User: The target is penicillin-insensitive murein endopeptidase from Pseudoduganella.

Target sequence: MEPLSQLQPHDSRSYFMLPQAPEEAGYYVHGTPPNGGGQYAHPAMMTMILFVEREWANIDHRKFGVGNISLANGPEYKKHESHKNGLQVDIRPIRKDGRREAVYWYQADDYDQVATGKLIALFHAYPGVHRILFNDKHASPFVTPFKDHDHHFHVELTV

Starting binder: MTKTEQTKANRKEAEAFFDHYERLYEEAEARGDAEGMLRVEEEQDRAMLDLTDRLMRASRAVKQ

This is the structural model for those sequences.
Amino acid sequence: MEPLSQLQPHDSRSYFMLPQAPEEAGYYVHGTPPNGGGQYAHPAMMTMILFVEREWANIDHRKFGVGNISLANGPEYKKHESHKNGLQVDIRPIRKDGRREAVYWYQADDYDQVATGKLIALFHAYPGVHRILFNDKHASPFVTPFKDHDHHFHVELTV
Amino acid sequence: MTKTEQTKANRKEAEAFFDHYERLYEEAEARGDAEGMLRVEEEQDRAMLDLTDRLMRASRAVKQ
Repeated sequence: MEPLSQLQPHDSRSYFMLPQAPEEAGYYVHGTPPNGGGQYAHPAMMTMILFVEREWANIDHRKFGVGNISLANGPEYKKHESHKNGLQVDIRPIRKDGRREAVYWYQADDYDQVATGKLIALFHAYPGVHRILFNDKHASPFVTPFKDHDHHFHVELTV
Repeated sequence: MTKTEQTKANRKEAEAFFDHYERLYEEAEARGDAEGMLRVEEEQDRAMLDLTDRLMRASRAVKQ
């Protein structure tokens, strides 16, 4: 039996924090607050991320970056009215060099448009995804442009 | 122009693009012009493809 101090963090909603980049995961983590403080996920969001990362790992060696989901207990981010119900997530586009850093879609030598389009398609195909915001319309037919979505795409899940 | 300078220029152009259409949308909304709001969205959609082509080409033109 594991000590309670080693249990996965969870909040008053019983939302768990996204596992912080397990060794074999197809994703890496980033975001504010650091150390997963903004990555408490509704159970359906957790299932989607973990399903997509397994599908992604089967087709590409590069990890995708998972950013903000929701703060513990669901308070509103000061600058983000959304991202409080744990059903929205920010995902970084894929870099050609596989570095675990942000990239803008208009950094043509660094941004992998084809790979990013494949990743978006995996999220889009997941049941209950109703909107994906991203400004590179050539990456995917499934995106809606929206201000400030140049270095991440935003996935919204309904339950 | 360096890659860093080109990226900054692209960011400014993208920001100005969204600010421009946001203003046009808000102006139509303020006068209650629902058809005008739709026209702004349609125009933005067409212009967005042109913007993405231009910014990607500008980035590719920088060798260093």

Reply: All structures and binding changes here come from computational prediction, not from laboratory measurement.

User: What happens with Ala14 to Val, in the binder's first helix?

Reply: Ala14 only grazes the target's Tyr106 and Asp150. With valine, predicted binding is much stronger, and this variant becomes the best design so far. Val14 rests against Tyr106, probably filling space that alanine leaves beside the ring. Contacts also shift elsewhere, and the binder's Glu22 loses its salt bridge to the target's Lys147.

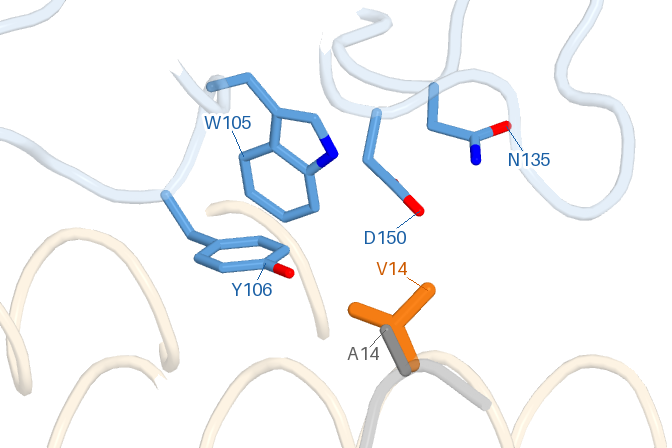
Ala14 to Val, with the old side chain in gray, the new one in orange, and the target's Trp105, Tyr106, Asn135 and Asp150 in blue. Throughout, dashed lines are the polar contacts of just the one model drawn; the text follows the consensus of the predictions, so the two can differ.

User: What about Leu49 to Trp together with Thr52 to Lys?

Reply: Both lie in the second helix, Leu49 against the target's Lys137 and His138, and Thr52 against its Trp105 and His138. Predicted affinity falls sharply, so neither edit is kept. Trp49 touches the same neighbors, and Lys52 even adds a salt bridge to the target's Asp136. The larger side chains may crowd this patch, though their effects cannot be separated.

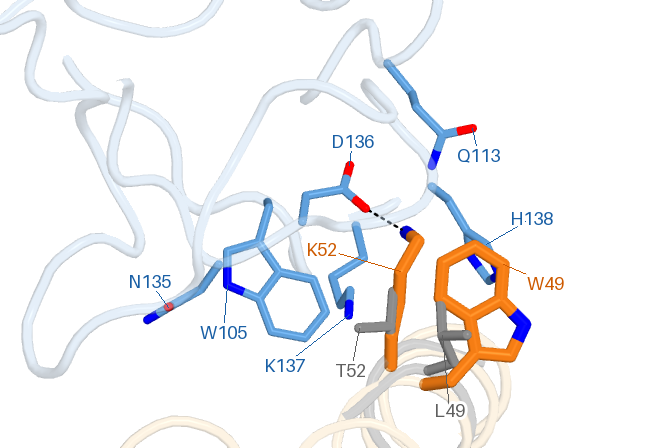
Leu49 to Trp and Thr52 to Lys, near the target's Trp105, Asp136, Lys137 and His138.

User: How does Phe18 to His fare?

Reply: Phe18 reaches from the first helix to the target's Asn135, Pro145, Phe146 and Lys147. The edit is predicted to be highly deleterious, and phenylalanine stays. His18 occupies the same site and hydrogen bonds to Asn135, but a smaller, more polar ring probably matches the nonpolar proline and phenylalanine surfaces less well.

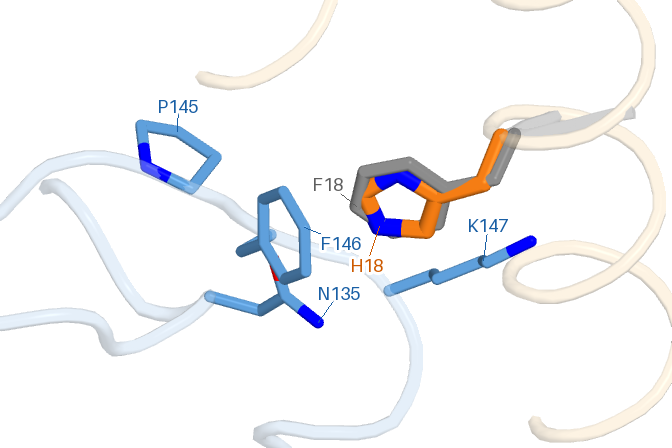
Phe18 to His, among the target's Asn135, Pro145, Phe146 and Lys147.

User: And Asp53 to Asn?

Reply: Asp53, in the second helix, touches the target's His138 and hydrogen bonds to it. This variant is inferior by the score and is set aside. Asn53 preserves both interactions, which suggests that the negative charge itself matters beside the histidine. The binder's Ser59 also stops packing against the target's Ala108.

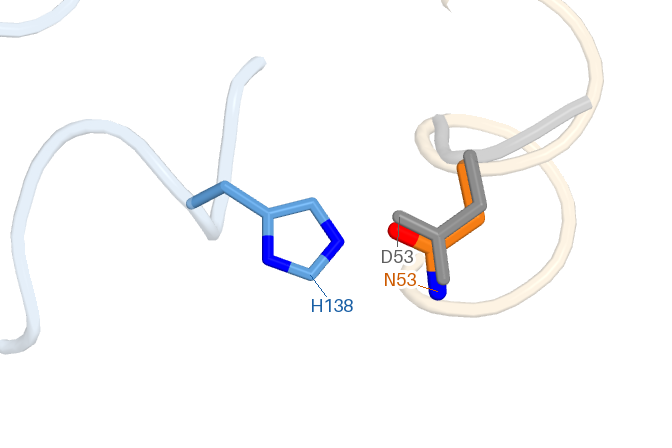
Asp53 to Asn, beside the target's His138.

User: What does Leu51 to Phe do?

Reply: Leu51 is in the second helix and has no consistent contact with the target. The edit is predicted to be neutral and is not adopted. Phe51 finds no lasting partner on the target either, which likely explains the result. The salt bridge from the binder's Glu22 to the target's Lys147 returns without evident benefit.

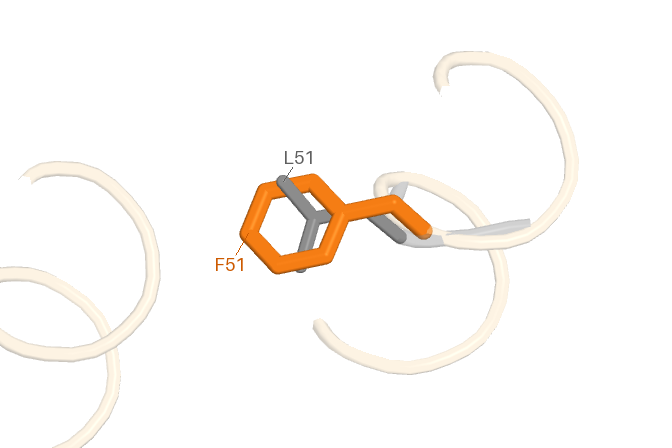
Leu51 to Phe, with no target residue near enough to be drawn.

User: What comes of Arg11 to Tyr?

Reply: Arg11, in the first helix, brushes the target's Tyr104 and Tyr106. Predicted binding is weaker than for the best design so far, so arginine remains. Tyr11 has only a glancing contact with Tyr106, and the binder's Ser59 loses its packing against the target's Ala108. These small changes do not clearly explain the drop.

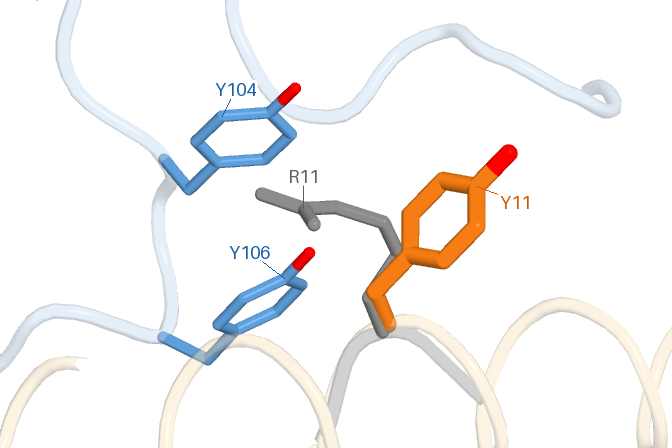
Arg11 to Tyr, near the target's Tyr104 and Tyr106.

User: How about Phe18 to Val combined with Met56 to Gln?

Reply: Phe18 sits among the target's Asn135, Pro145, Phe146 and Lys147, while Met56, in the second helix, covers the target's Trp105, Ala108 and Tyr111. The pair is predicted to be very harmful and is discarded. The binder cannot be placed reliably, so its new contacts are unknown. Shrinking one hydrophobic side chain and making another polar plausibly removes important packing, but either edit could be responsible.

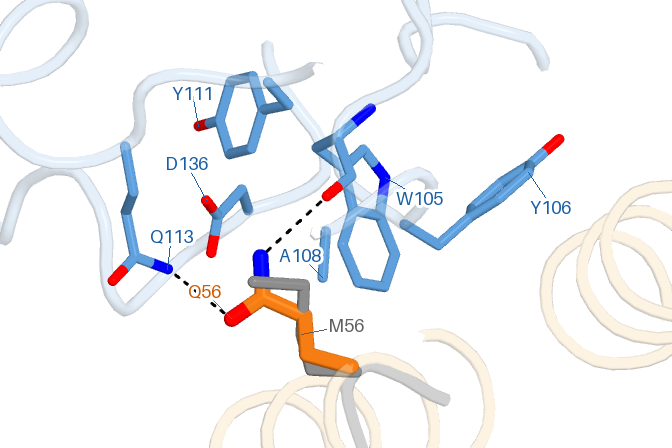
Met56 to Gln, with target residues including Trp105, Tyr106, Ala108 and Tyr111.

User: What about Val14 to Met with Asp19 to Glu?

Reply: In the first helix, Val14 leans on the target's Tyr106, and Asp19 forms a salt bridge with the target's Lys147. Predicted affinity is essentially unchanged, and the best design so far stands. Met14 extends to the target's Trp105, Asn135 and Asp150 as well, whereas Glu19 loses the salt bridge and the binder's Met48 parts from Asn135. Gains and losses may cancel, or neither edit may matter much.

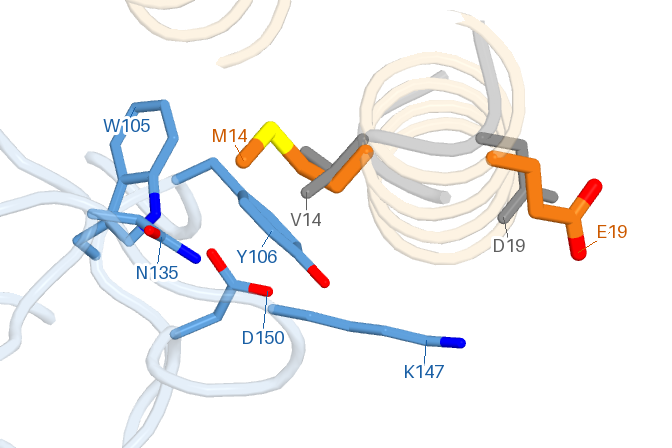
Val14 to Met and Asp19 to Glu, with the target's Trp105, Tyr106, Asn135, Lys147 and Asp150.

User: What is the effect of Thr52 to Val?

Reply: Thr52 lies against the target's Trp105 and His138. Predicted affinity rises, making this the best design so far. Val52 holds both contacts and adds the target's Asp136. Valine has nearly threonine's shape, with a methyl in place of the hydroxyl, so this site seems to favor a compact, nonpolar side chain between the rings. That also fits the earlier variant containing Lys52.

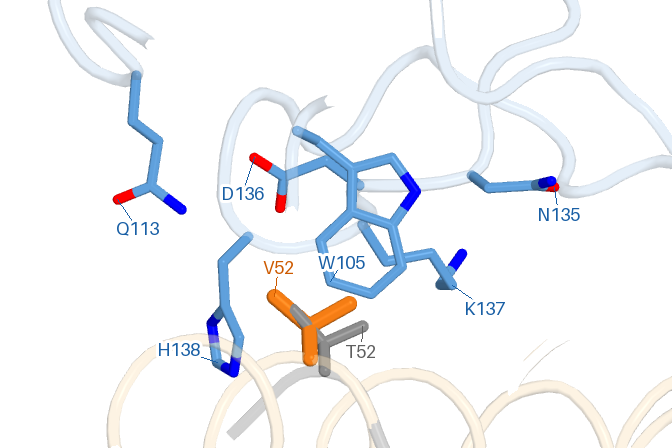
Thr52 to Val, with target residues including Trp105, Asp136 and His138.

User: With Val52 in place, what does Asp19 to Glu do alone?

Reply: Asp19 still pairs with the target's Lys147. The edit is predicted to be harmless, but it offers no gain and is not carried forward. Glu19 again has no stable target contact, suggesting that this salt bridge contributes little, as is common for charge pairs exposed to water.

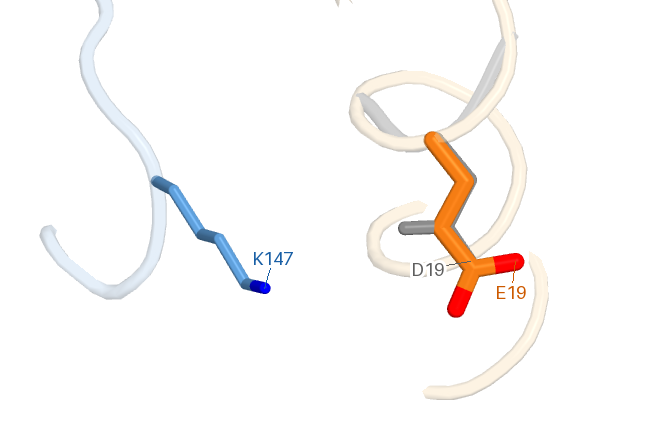
Asp19 to Glu, beside the target's Lys147.

User: And Phe18 to His on this background?

Reply: Phe18 has the same target neighbors as before: Asn135, Pro145, Phe146 and Lys147. Predicted binding is again much weaker, and the edit is rejected. His18 touches all of them and hydrogen bonds to Asn135. The likely problem is its polarity, since that bond may not repay the cost of taking histidine out of water.

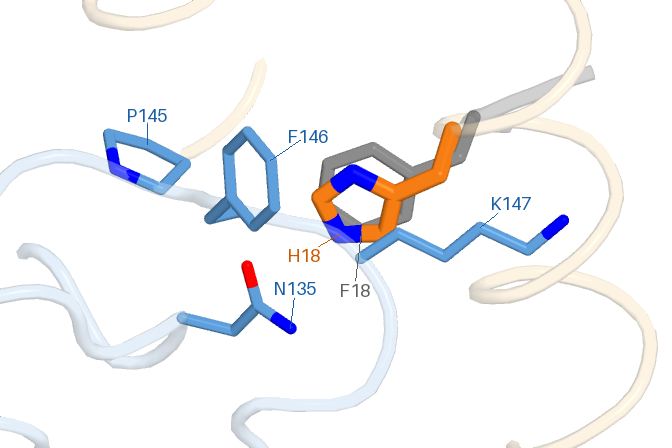
Phe18 to His, with the target's Asn135, Pro145, Phe146 and Lys147 around it.

User: What happens with Thr7 to Asp plus Gln44 to Leu?

Reply: Thr7, in the first helix, touches the target's Tyr106 and Gln107, while Gln44, in the second, has no persistent target contact. Together the edits are predicted to be beneficial, and both join the best design so far. Asp7 rests against Gln107 and hydrogen bonds to it, and Leu44 meets the target's Pro145. The binder's Asp45 and Met48 gain packing against the target's Lys137 and Trp105, respectively, and its Glu22 regains the salt bridge, although its Arg11 leaves Tyr106. The hydrogen bond and the nonpolar contact could each help, so neither edit gets sole credit.

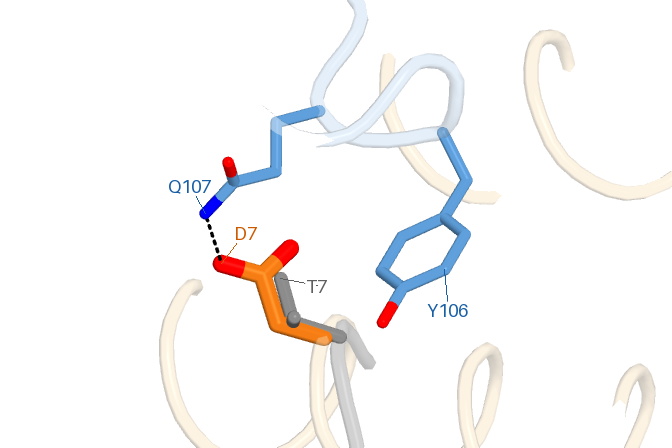
Thr7 to Asp, next to the target's Tyr106 and Gln107.

User: How does Leu49 to Tyr compare?

Reply: Leu49 lies against the target's Lys137 and His138, with a backbone hydrogen bond to the latter. The variant is inferior by the score, so leucine is retained. Tyr49 maintains those interactions, but the binder's neighboring Met48 loses the target's Trp105. A bulky ring here may disturb nearby packing, which would also fit the variant containing Trp49.

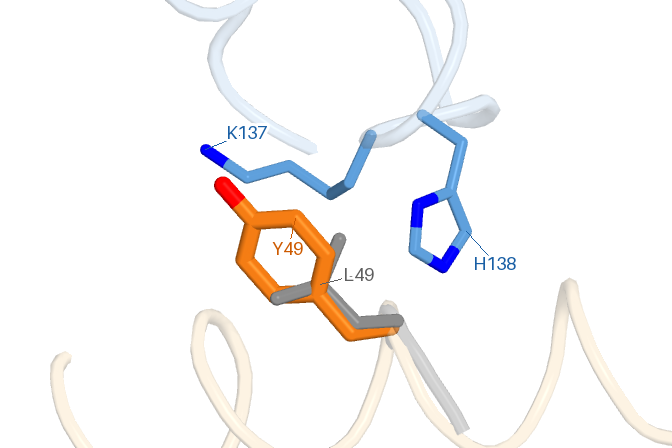
Leu49 to Tyr, beside the target's Lys137 and His138.

User: What about Glu13 to Lys?

Reply: Glu13, in the first helix, makes no sustained contact with the target. Predicted affinity holds level, and the edit is not kept. Lys13 does not engage the target either, so the interface probably feels little of the charge reversal.

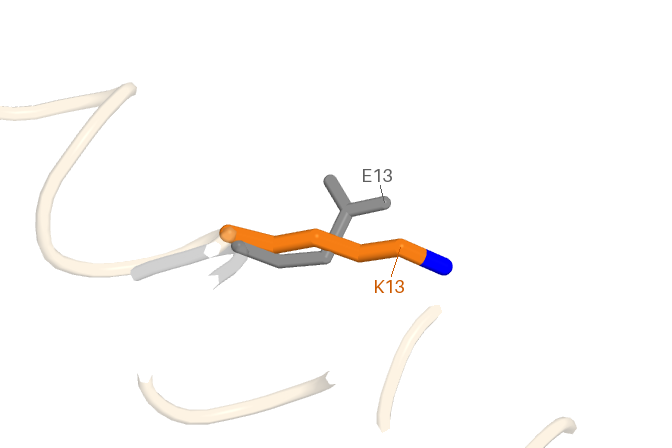
Glu13 to Lys, with no target residue close enough to show.

User: What follows from Met48 to Tyr with Asp53 to Gln?

Reply: Met48, in the second helix, nestles among the target's Trp105, Asn135, Lys137 and Pro145, and Asp53 hydrogen bonds to the target's His138. Predicted affinity falls steeply, and both edits are dropped. No dependable binding arrangement emerges from which to read contacts. A rigid tyrosine may not fit where flexible methionine does, and glutamine removes the charge at position 53 as asparagine does, but the share of each is unknown.

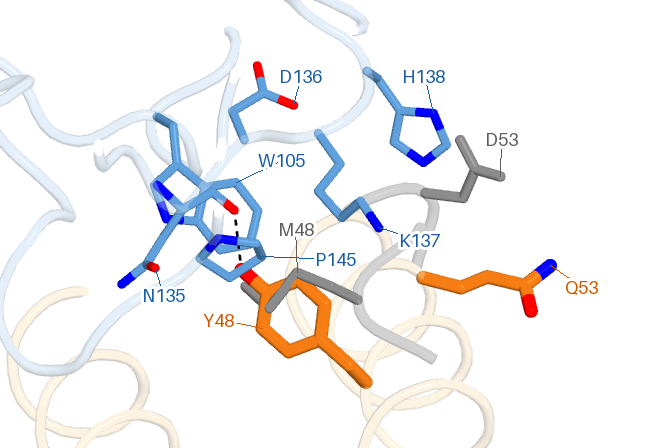
Met48 to Tyr and Asp53 to Gln, with target residues including Trp105, Asn135, Lys137, His138 and Pro145.

User: And Asp7 to Leu?

Reply: Asp7 touches and hydrogen bonds to the target's Gln107. Replacing it is predicted to be strongly deleterious, so aspartate stays. The binder docks differently, with Leu7 against the target's Pro127. A small polar residue here, such as threonine or aspartate, may help set the original orientation, whereas leucine may favor another surface.

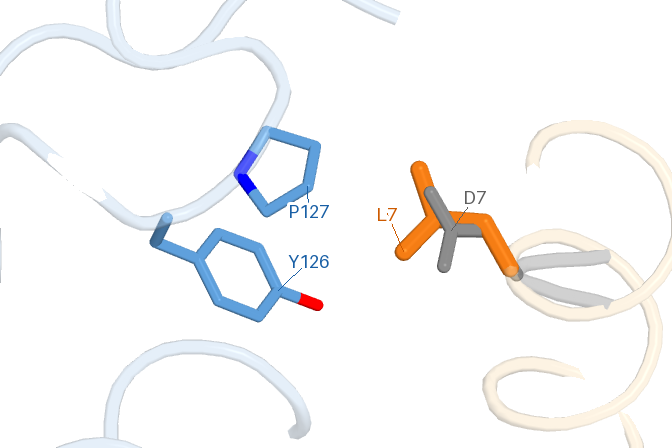
Asp7 to Leu, with the old binder overlaid on the new pose near the target's Tyr126 and Pro127.

User: Which design is best overall?

Reply: It carries Thr7 to Asp, Ala14 to Val, Gln44 to Leu and Thr52 to Val. Its predicted binding is much stronger than the starting binder's, and its interface is modelled with confidence.

Final binder: MTKTEQDKANRKEVEAFFDHYERLYEEAEARGDAEGMLRVEEELDRAMLDLVDRLMRASRAVKQ

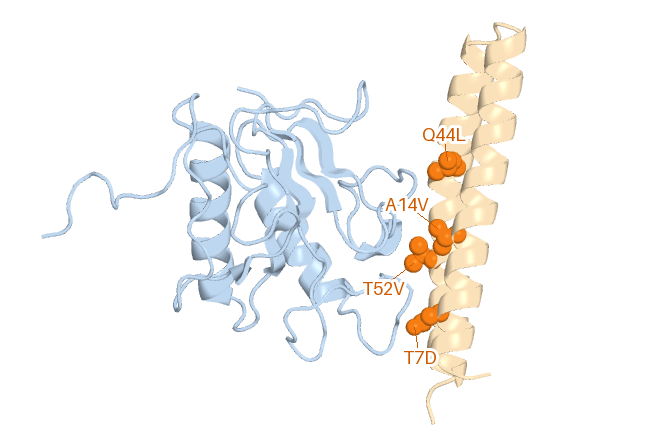
The whole final complex, with the target in pale blue, the binder in pale orange, and side chains that differ from the start as orange spheres.

User: What does this target want from a binder?

Reply: The predictions favor a closely fitted hydrophobic face across both helices. On the first, that means phenylalanine at position 18 against the target's Phe146 and its neighbors, and a nonpolar residue larger than alanine at 14 against the target's Tyr106. On the second, they favor compact valine at 52 and leucine at 49 by the target's His138. The binder's Met48 and Met56 cover the target's Trp105, and its Leu44 meets the target's Pro145, though evidence for these comes only from paired edits.

Among polar residues, the predictions favor aspartate at 53 for the target's His138 and a small hydrogen bonding residue such as aspartate at 7 for its Gln107. Binder positions 13, 19 and 51 tolerate the edits tried. The predictions argue against histidine at 18, tyrosine at 11, leucine at 7, bulky rings at 49 and loss of the charge at 53, and they suggest that an added hydrogen bond or salt bridge is a poor trade for well-fitted nonpolar packing here.